Scientist: The target is FlbT, a flagellar biosynthesis repressor from Rhodospirillales. The site is mostly helical, with some neighboring strands and loops, and the binder is a nanobody.

The target's sequence is MPLRLKLKPQEKIVIGNTVIENGSKSATFLIHSKSIILREKDIMQEEQANSPAKRIYYVSLLMYLSGSPEESKVHHPAFRELTRQFQEACPTPRAIELISIIGTRIFNEDFYGALKSARSLIEYEEKVLSEATKG

The starting nanobody is EVQLAESGGGLVEPGGSLRLSCAASGRTLNSSTSGWGRQAPGKQRELVATIIKFGQASYVDSVKGRFTISRDNAKNTVYLQMNSLKPEDTAVYYCNARRLRFGDVRLGSWGQGTQVTVSS

Structure prediction before any mutation:
């Protein structure tokens, strides 16, 4: 099934090694080939990965940007250790669920979906930390 | 831009050891994912080891337990300690530094390579 891609007016997106910029109107595209699809906000540099959830996101991004399944598998030990550390620090049912979803998507080579789930883990982490400082 | 210079290759007998070094210039390695790849004759380049800033080193199965990647940020240098070398490890070894850029998300810098030959 092709990937449905919605672009806002003037939105930029990476497809493969090419950046495209949408015109003045919203547009929808169907992407029939497997390719790297990233919005500017999806890119994280290593120095930006300054929390446990962001580190999980960063390693997932490295796997997505790998040139083959064999290259992405090199990052699996890092992913497993980072997720183990997160669960040790935050052993909630929600954290376990989100990490399981990320891992399943990586196993199925749904790296774009894994990144979306890893962003949800970042949002959850921020919520948990915010509530702890209030509490 | 980062420029990478590999060194430390050579001829070694099976069971021997070599330590490869990769000196970076231009930008520091402490904000980049670093790694080593190798290309044997007639084969495609394969990733061998990777190291990221927050502590995790990762290896392909064929070198796990024998090779150790490390990074010295003060010297802006990445190392690959290769122990218990086998003839199958014969290849040109390339170091890699990767900083993600919008519009060029797969581009990494690779060095010129250093030859490792394991032969009796």
């Amino acid at each position: 099934m092709p990937l449905r891609l919605k672009l806002k007016p003037q939105e930029k997106i990476v497809i493969g090694n090419t950046v495209i910029e949408n015109g003045s109107k919203s547009a929808t595209f169907l992407i029939h080939s497997k390719s790297i699809i990233l919005r500017e906000k999806d890119i994280m540099q290593e120095e930006q990965a300054n929390s446990p959830a962001k580190r999980i996101y960063y390693v997932s991004l490295l796997m997505y940007l790998s040139g083959s399944p064999e290259e992405s598998k090199v990052h699996h030990p890092a992913f497993r250790e980072l997720t183990r550390q997160f669960q040790e620090a935050c052993p909630t049912p929600r954290a376990i669920e989100l990490i399981s979803i990320i891992g399943t998507r990586i196993f199925n080579e749904d790296f774009y979906g894994a990144l979306k789930s890893a962003r949800s883990l970042i949002e959850y982490e921020e919520k948990v930390l915010s509530e702890a400082t209030k509490g | 831009e980062v420029q990478l210079a590999e060194s430390g290759g050579g001829l070694v007998e099976p069971g021997g050891s070599l330590r490869l070094s990769c000196a970076a210039s231009g930008r520091t390695l402490n904000s980049s994912t670093s790694g080593w790849g190798r290309q044997a004759p007639g084969k495609q380049r394969e990733l061998v080891a990777t190291i990221i800033k927050f502590g995790q080193a990762s290896y392909v199965d064929s070198v796990k337990g024998r090779f150790t990647i490390s990074r010295d940020n003060a010297k802006n240098t990445v190392y690959l300690q290769m122990n218990s070398l086998k003839p199958e490890d014969t290849a040109v070894y390339y170091c890699n530094a990767r900083r993600l850029r919008f519009g060029d998300v797969r581009l990494g810098s690779w060095g010129q390579g250093t030859q490792v030959t394991v032969s009796s």

Colleague: Nothing here has been made or tested, so structures and binding effects alike are predictions. Numbering runs sequentially along each chain, with no antibody scheme, and every replacement is in the nanobody.

Scientist: Take tyrosine in place of Thr33, phenylalanine in place of Ser58 and histidine in place of Arg99. Thr33 in CDR1 hydrogen-bonds to target Glu46 and Tyr58, Ser58 in CDR2 bonds to target Val74's backbone, and Arg99 in CDR3 forms a salt bridge with target Glu47.

Colleague: Predicted binding is far weaker than for the parent, meaning the best design so far. No reliable pose emerges. Crowding and lost polar bonds are plausible causes, but no single replacement can be blamed.

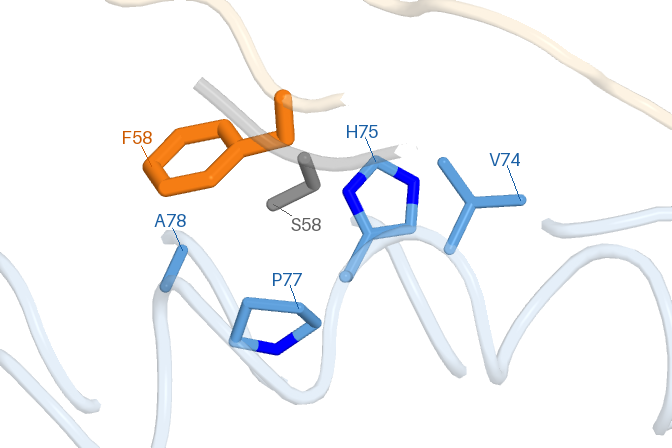
Phenylalanine (orange) in place of Ser58 (gray), with target Val74, His75, Pro77 and Ala78 in blue. The close-ups each come from a single predicted structure, whose polar contacts are dashed; the text goes by what most predictions agree on, which may be fewer bonds.

Scientist: What about tyrosine in place of Ser32, tryptophan in place of Phe102 and valine in place of Arg106? Ser32 grazes target Glu46. In CDR3, Phe102 nestles among target Lys12, Ile13, Val14, Val19, Arg39, Glu40 and Ile43, while Arg106 touches target Ile36.

Colleague: That variant is a poorer predicted binder, and its placement is uncertain. Tryptophan may be too bulky for that pocket, though it isn't the only change.

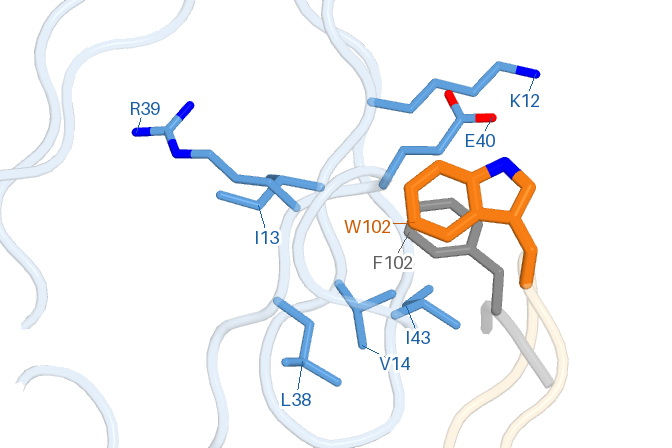
Tryptophan in place of Phe102, near target Lys12, Val14, Glu40 and Ile43.

Scientist: And threonine in place of Ser34, a CDR1 residue with no lasting target contact?

Colleague: Predicted binding is about the same. Threonine doesn't engage the target either, so its extra methyl probably matters little, although the nanobody's Leu47 now touches target Glu71.

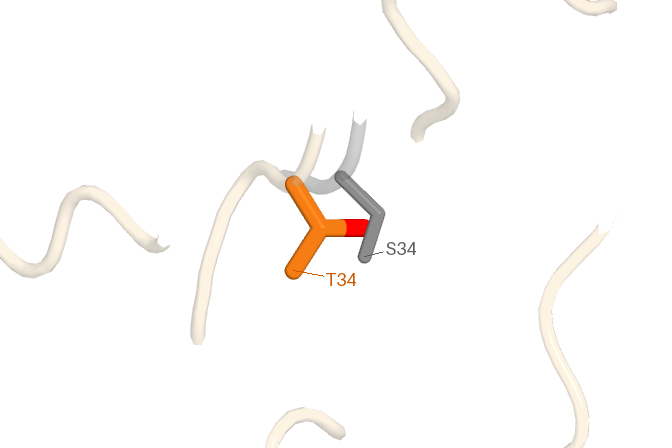
Threonine in place of Ser34, with no target residue close enough to show.

Scientist: Leu100 in CDR3 rests against target Leu61 and Leu65, and its backbone bonds to target Gln45. What does valine in place of Leu100 do?

Colleague: The modelled interaction holds about level. Valine keeps the backbone bond and Leu65, but trades Leu61 for target Ile43. That hydrophobic exchange may be roughly even, despite losses elsewhere, including nanobody Arg71's salt bridge to target Glu46.

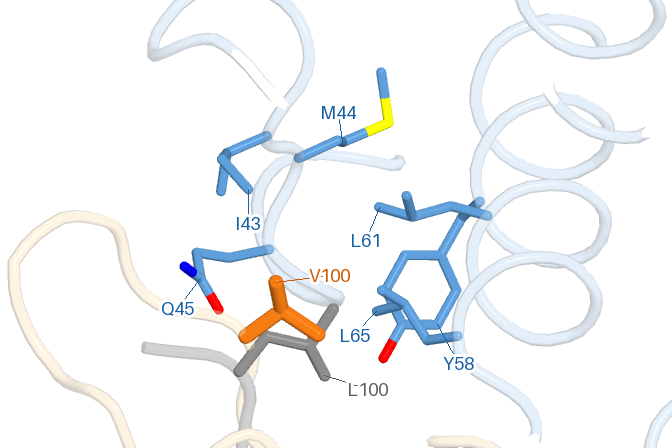
Valine in place of Leu100, near target Ile43, Gln45, Leu61 and Leu65.

Scientist: How about tyrosine in place of Ser32 alone, where serine just brushes target Glu46?

Colleague: It is about as likely to bind, by the model. Tyrosine also only brushes Glu46. Nanobody Thr33 gains a hydrogen bond to that glutamate while Arg71 loses its salt bridge, which may cancel out.

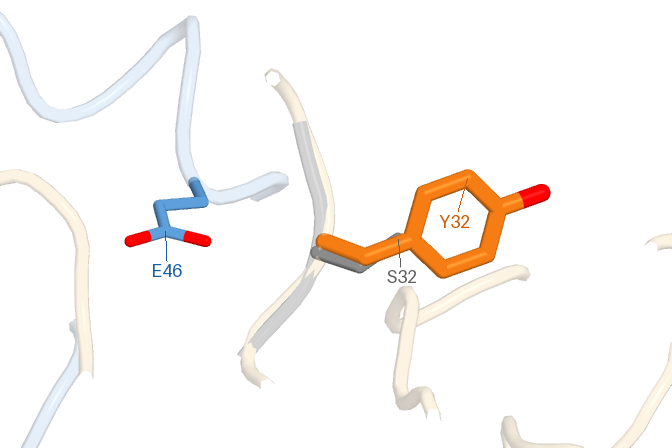
Tyrosine in place of Ser32, beside target Glu46.

Scientist: Consider leucine in place of Thr33, serine in place of Phe54 and glutamine in place of Leu100. Thr33 bonds to target Tyr58, and Leu100 meets the target's leucines. Phe54 in CDR2 lies against target Glu46, Ala49, Arg55, Tyr58, Val59 and Leu82.

Colleague: The modelled interaction gets much weaker, with no dependable pose. Putting polar groups against hydrophobic surfaces probably hurts, as might losing threonine's hydroxyl.

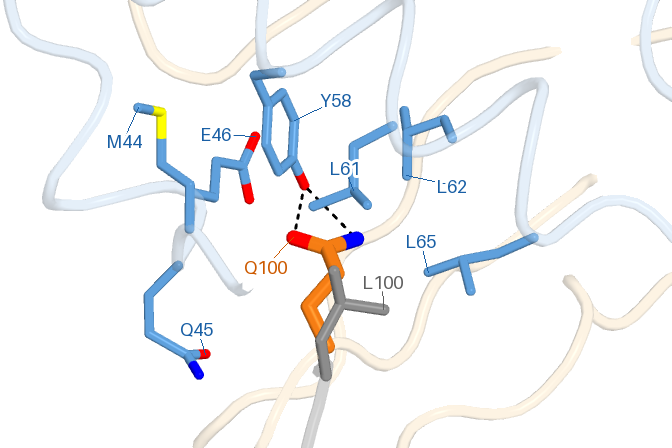
Glutamine in place of Leu100, near target Gln45, Tyr58, Leu61 and Leu65.

Scientist: What of leucine in place of Phe102, in the pocket around target Val14 and Ile43?

Colleague: Predicted binding hardly changes. Leucine retains target Lys12, Val14, Glu40 and Ile43, suggesting that a smaller hydrophobic side chain can fill enough of the pocket.

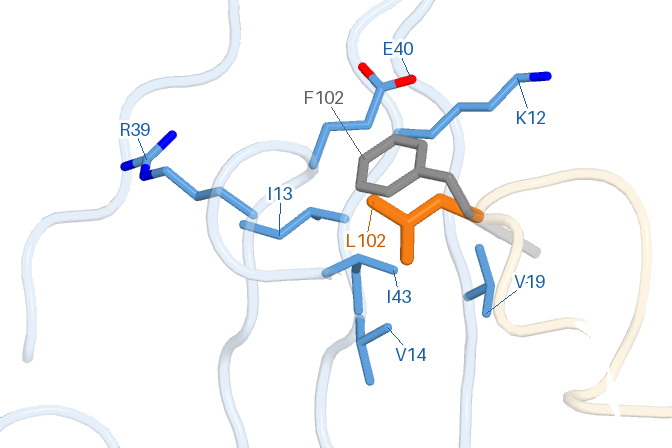
Leucine in place of Phe102, among target Lys12, Val14, Glu40 and Ile43.

Scientist: And isoleucine in place of Leu100, against target Leu61 and Leu65?

Colleague: This is a better predicted binder, and it becomes the parent. Isoleucine keeps both leucines and the backbone bond to target Gln45, and adds target Ile43. Its shape seems to span a patch that leucine and valine each cover only partly.

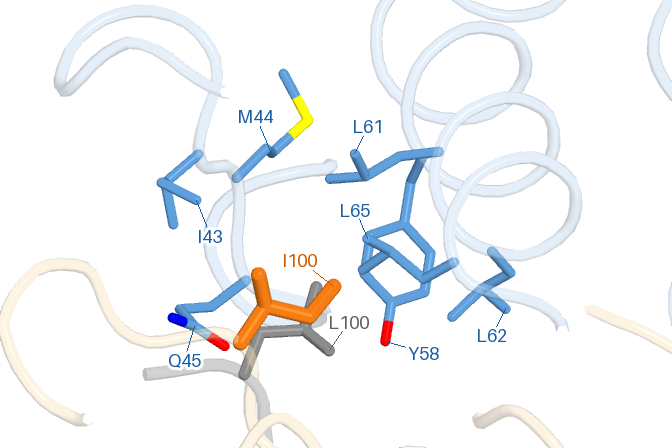
Isoleucine in place of Leu100, near target Ile43, Gln45, Leu61 and Leu65.

Scientist: Now take isoleucine in place of Ser31, valine in place of Ile100 and leucine in place of Phe102. Ser31 in CDR1 skims target Glu46 and Glu47, and the other two both touch target Ile43.

Colleague: Predicted binding is weaker. Valine loses target Leu61, leucine covers less of its pocket, and nanobody Arg99 loses its salt bridge. Small losses may add up, despite some new contacts elsewhere.

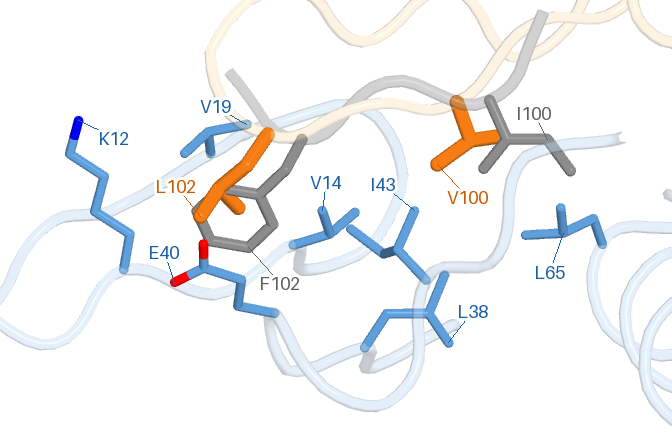
Leucine in place of Phe102 and valine in place of Ile100, near target Lys12, Glu40, Ile43 and Leu65.

Scientist: Gln56 in CDR2 has no consistent target contact in this parent. What about glutamate in place of Gln56?

Colleague: The modelled interaction is much the same. Glutamate finds no partner either, so the added charge probably goes largely unfelt.

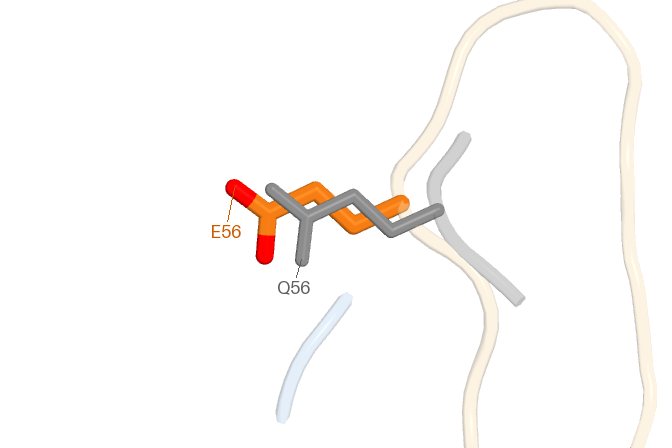
Glutamate in place of Gln56, with no target residue near enough to draw.

Scientist: And glutamine in place of Phe102, whose ring meets target Ile13, Val14 and Val19?

Colleague: That variant is far less likely to bind, by the model, and has no trustworthy pose. Since the similarly sized leucine is tolerated, the likely trouble is a polar amide in a largely hydrophobic pocket.

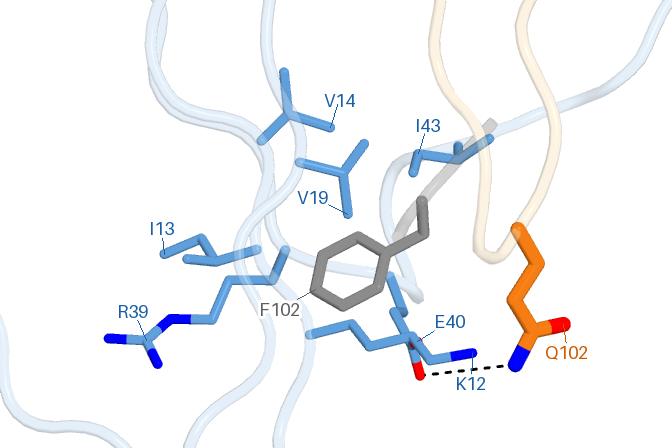
Glutamine in place of Phe102, among target Ile13, Val14, Val19 and Ile43.

Scientist: Suppose we have isoleucine in place of Ser31, threonine in place of Ala57 and leucine in place of Phe102. Ser31 skims the target's glutamates, Ala57 in CDR2 makes no regular contact, and Phe102 fills its pocket.

Colleague: The modelled interaction gets weaker. Leucine sits much as it does alone, but nanobody Thr33 and Arg98 lose hydrogen bonds to target Tyr58 and Leu65, respectively. Those losses may matter, though which replacement causes them is unclear.

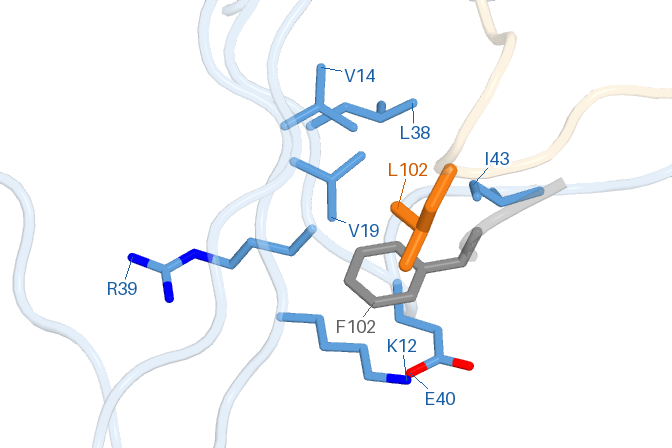
Leucine in place of Phe102, near target Lys12, Val14, Glu40 and Ile43.

Scientist: What about asparagine in place of Ser31, serine in place of Thr33 and valine in place of Phe54? Ser31 is peripheral, Thr33 meets target Tyr58 and Leu62, and Phe54 covers target Tyr58, Val59 and Leu82.

Colleague: It is a much poorer predicted binder, with no settled placement. Smaller side chains at 33 and 54 may leave that helical face poorly covered, but their effects can't be separated.

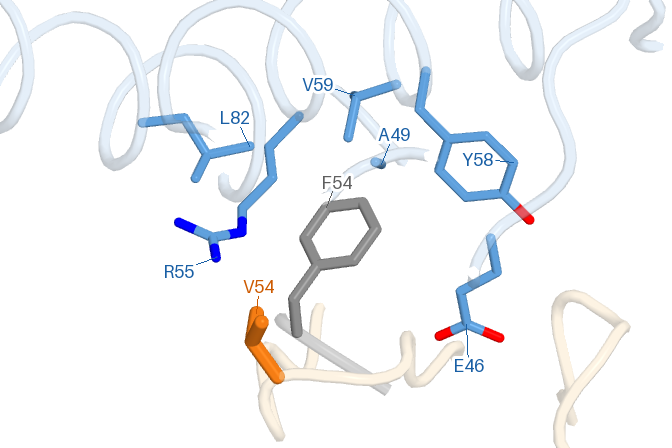
Valine in place of Phe54, near target Arg55, Tyr58, Val59 and Leu82.

Scientist: Take serine in place of Lys53, valine in place of Ile100 and leucine in place of Phe102. Lys53 in CDR2 leans on target Glu46 and bonds to it through the backbone. The other two share target Ile43.

Colleague: Predicted binding stays about level. Serine keeps the backbone bond, which needs no particular side chain. Valine and leucine again cover less of the target, so those losses alone don't explain the earlier decline alongside Ile31.

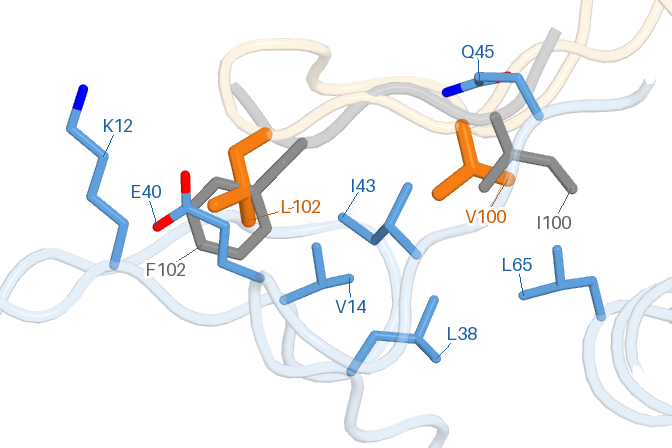
Leucine in place of Phe102 and valine in place of Ile100, near target Lys12, Ile43, Gln45 and Leu65.

Scientist: And asparagine in place of Thr33, glutamine in place of Ile100 and serine in place of Phe102? Their target partners include Tyr58, Leu61 and Val14, respectively.

Colleague: By the model, binding is far less likely, and no pose is convincing. Making both CDR3 positions polar probably removes important hydrophobic packing, though Asn33 could contribute.

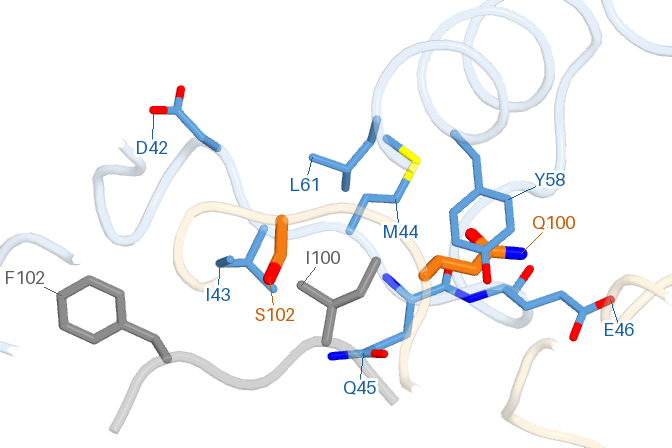
Glutamine in place of Ile100 and serine in place of Phe102, laid onto the parent's pose near target Ile43, Gln45 and Leu61.

Scientist: How about arginine in place of Lys53, tyrosine in place of Phe54 and arginine in place of Phe102? The lysine touches target Glu46, and the rings occupy the helical face and the pocket.

Colleague: That is a poorer predicted binder. Arg53 gains a salt bridge to target Glu47, but nanobody Arg99 loses its own. Tyr54 only grazes the target, and Arg102 retains just target Glu40. Lost packing probably outweighs the new polar contacts.

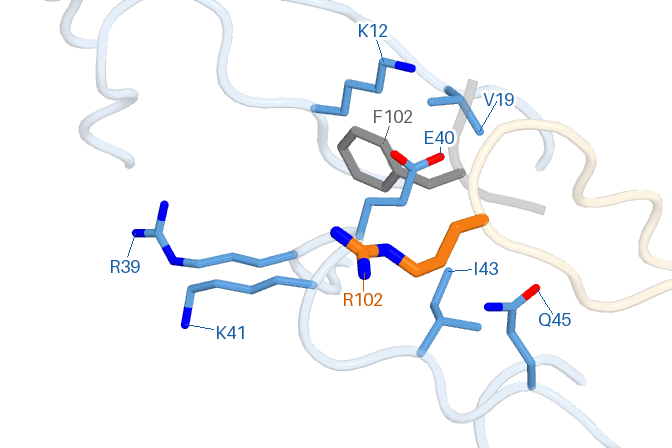
Arginine in place of Phe102, near target Lys12, Arg39, Glu40 and Ile43.

Scientist: Consider isoleucine in place of Ser31, tyrosine in place of Ser32 and phenylalanine in place of Ile52. Both serines skim target Glu46, and Ile52 in CDR2 rests against it.

Colleague: Predicted binding is much stronger, and this variant becomes the parent. Phe52 keeps Glu46 and reaches target Tyr58, Val59 and Leu62, while nanobody Phe54 gives up target Ala49, Tyr58 and Val59. Ile31 and Tyr32 remain peripheral. The new ring on that hydrophobic face is a plausible explanation, but no variant isolates it.

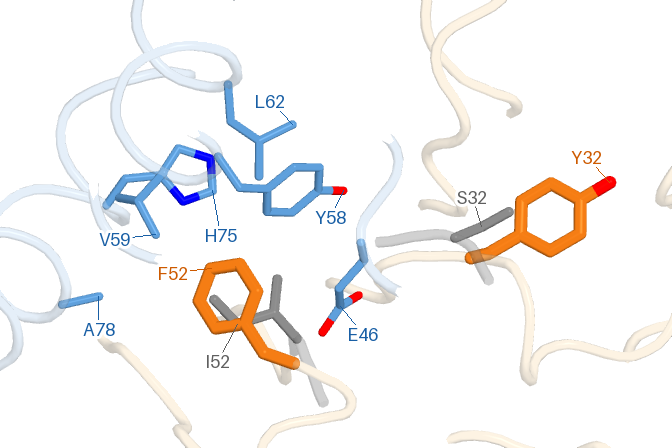
Phenylalanine in place of Ile52 and tyrosine in place of Ser32, near target Glu46, Tyr58, Val59 and Leu62.

Scientist: What of serine in place of Lys53, threonine in place of Ala57 and leucine in place of Phe102? Lys53 still meets target Glu46, Ala57 has no regular partner, and Phe102 sits in its pocket.

Colleague: The modelled interaction is essentially unchanged, so the parent stays. Ser53 adds a hydrogen bond to Glu46, Thr57 brushes target Ala78, and leucine again seems to fill enough of the pocket.

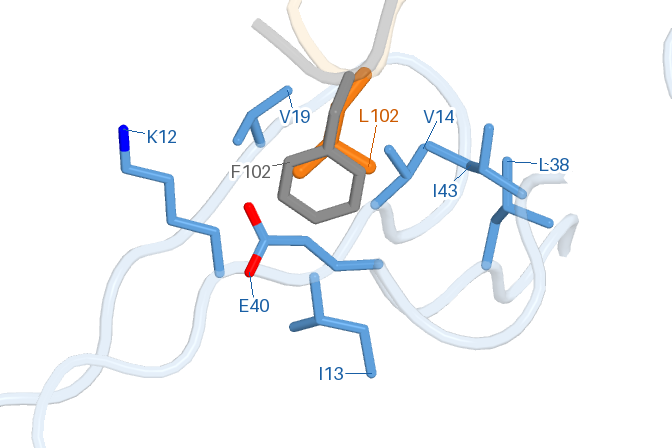
Leucine in place of Phe102, beside target Lys12, Val14, Glu40 and Ile43.

Scientist: Which design comes out best overall?

Colleague: The one carrying Ile31, Tyr32, Phe52 and Ile100. It is a far better predicted binder than the start, though confidence in its interface is only moderate.

Its sequence is EVQLAESGGGLVEPGGSLRLSCAASGRTLNIYTSGWGRQAPGKQRELVATIFKFGQASYVDSVKGRFTISRDNAKNTVYLQMNSLKPEDTAVYYCNARRIRFGDVRLGSWGQGTQVTVSS

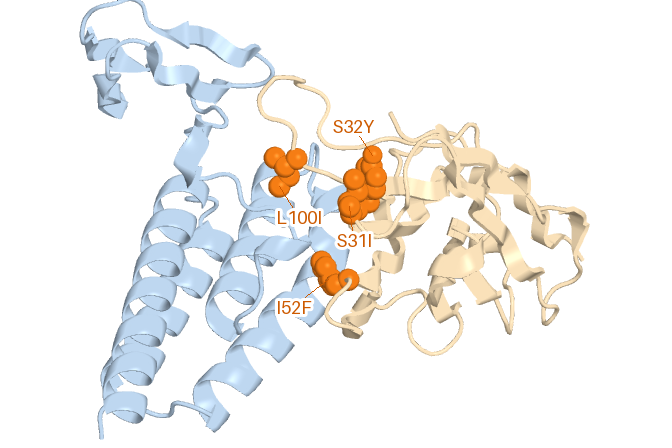
The whole final complex, with the target pale blue, the nanobody pale orange and the changed side chains as orange spheres.

Scientist: So what does this target want from a binder?

Colleague: The predictions favor hydrophobic side chains in CDR3: isoleucine at 100, spanning target Ile43, Leu61 and Leu65, and phenylalanine or leucine at 102, in the pocket by target Val14. In CDR2, the favored design sets Phe52 against target Tyr58, Val59 and Leu62, and Phe54 against target Arg55 and Leu82. Around these it keeps polar links, from Thr33 to target Glu46 and Tyr58, from the backbone at 53 to target Glu46, and from Arg99 to target Glu47.

They disfavor a polar residue at 102 most clearly. They also lean against shrinking Phe54, making position 100 polar or replacing Thr33, although that evidence comes only from combined replacements.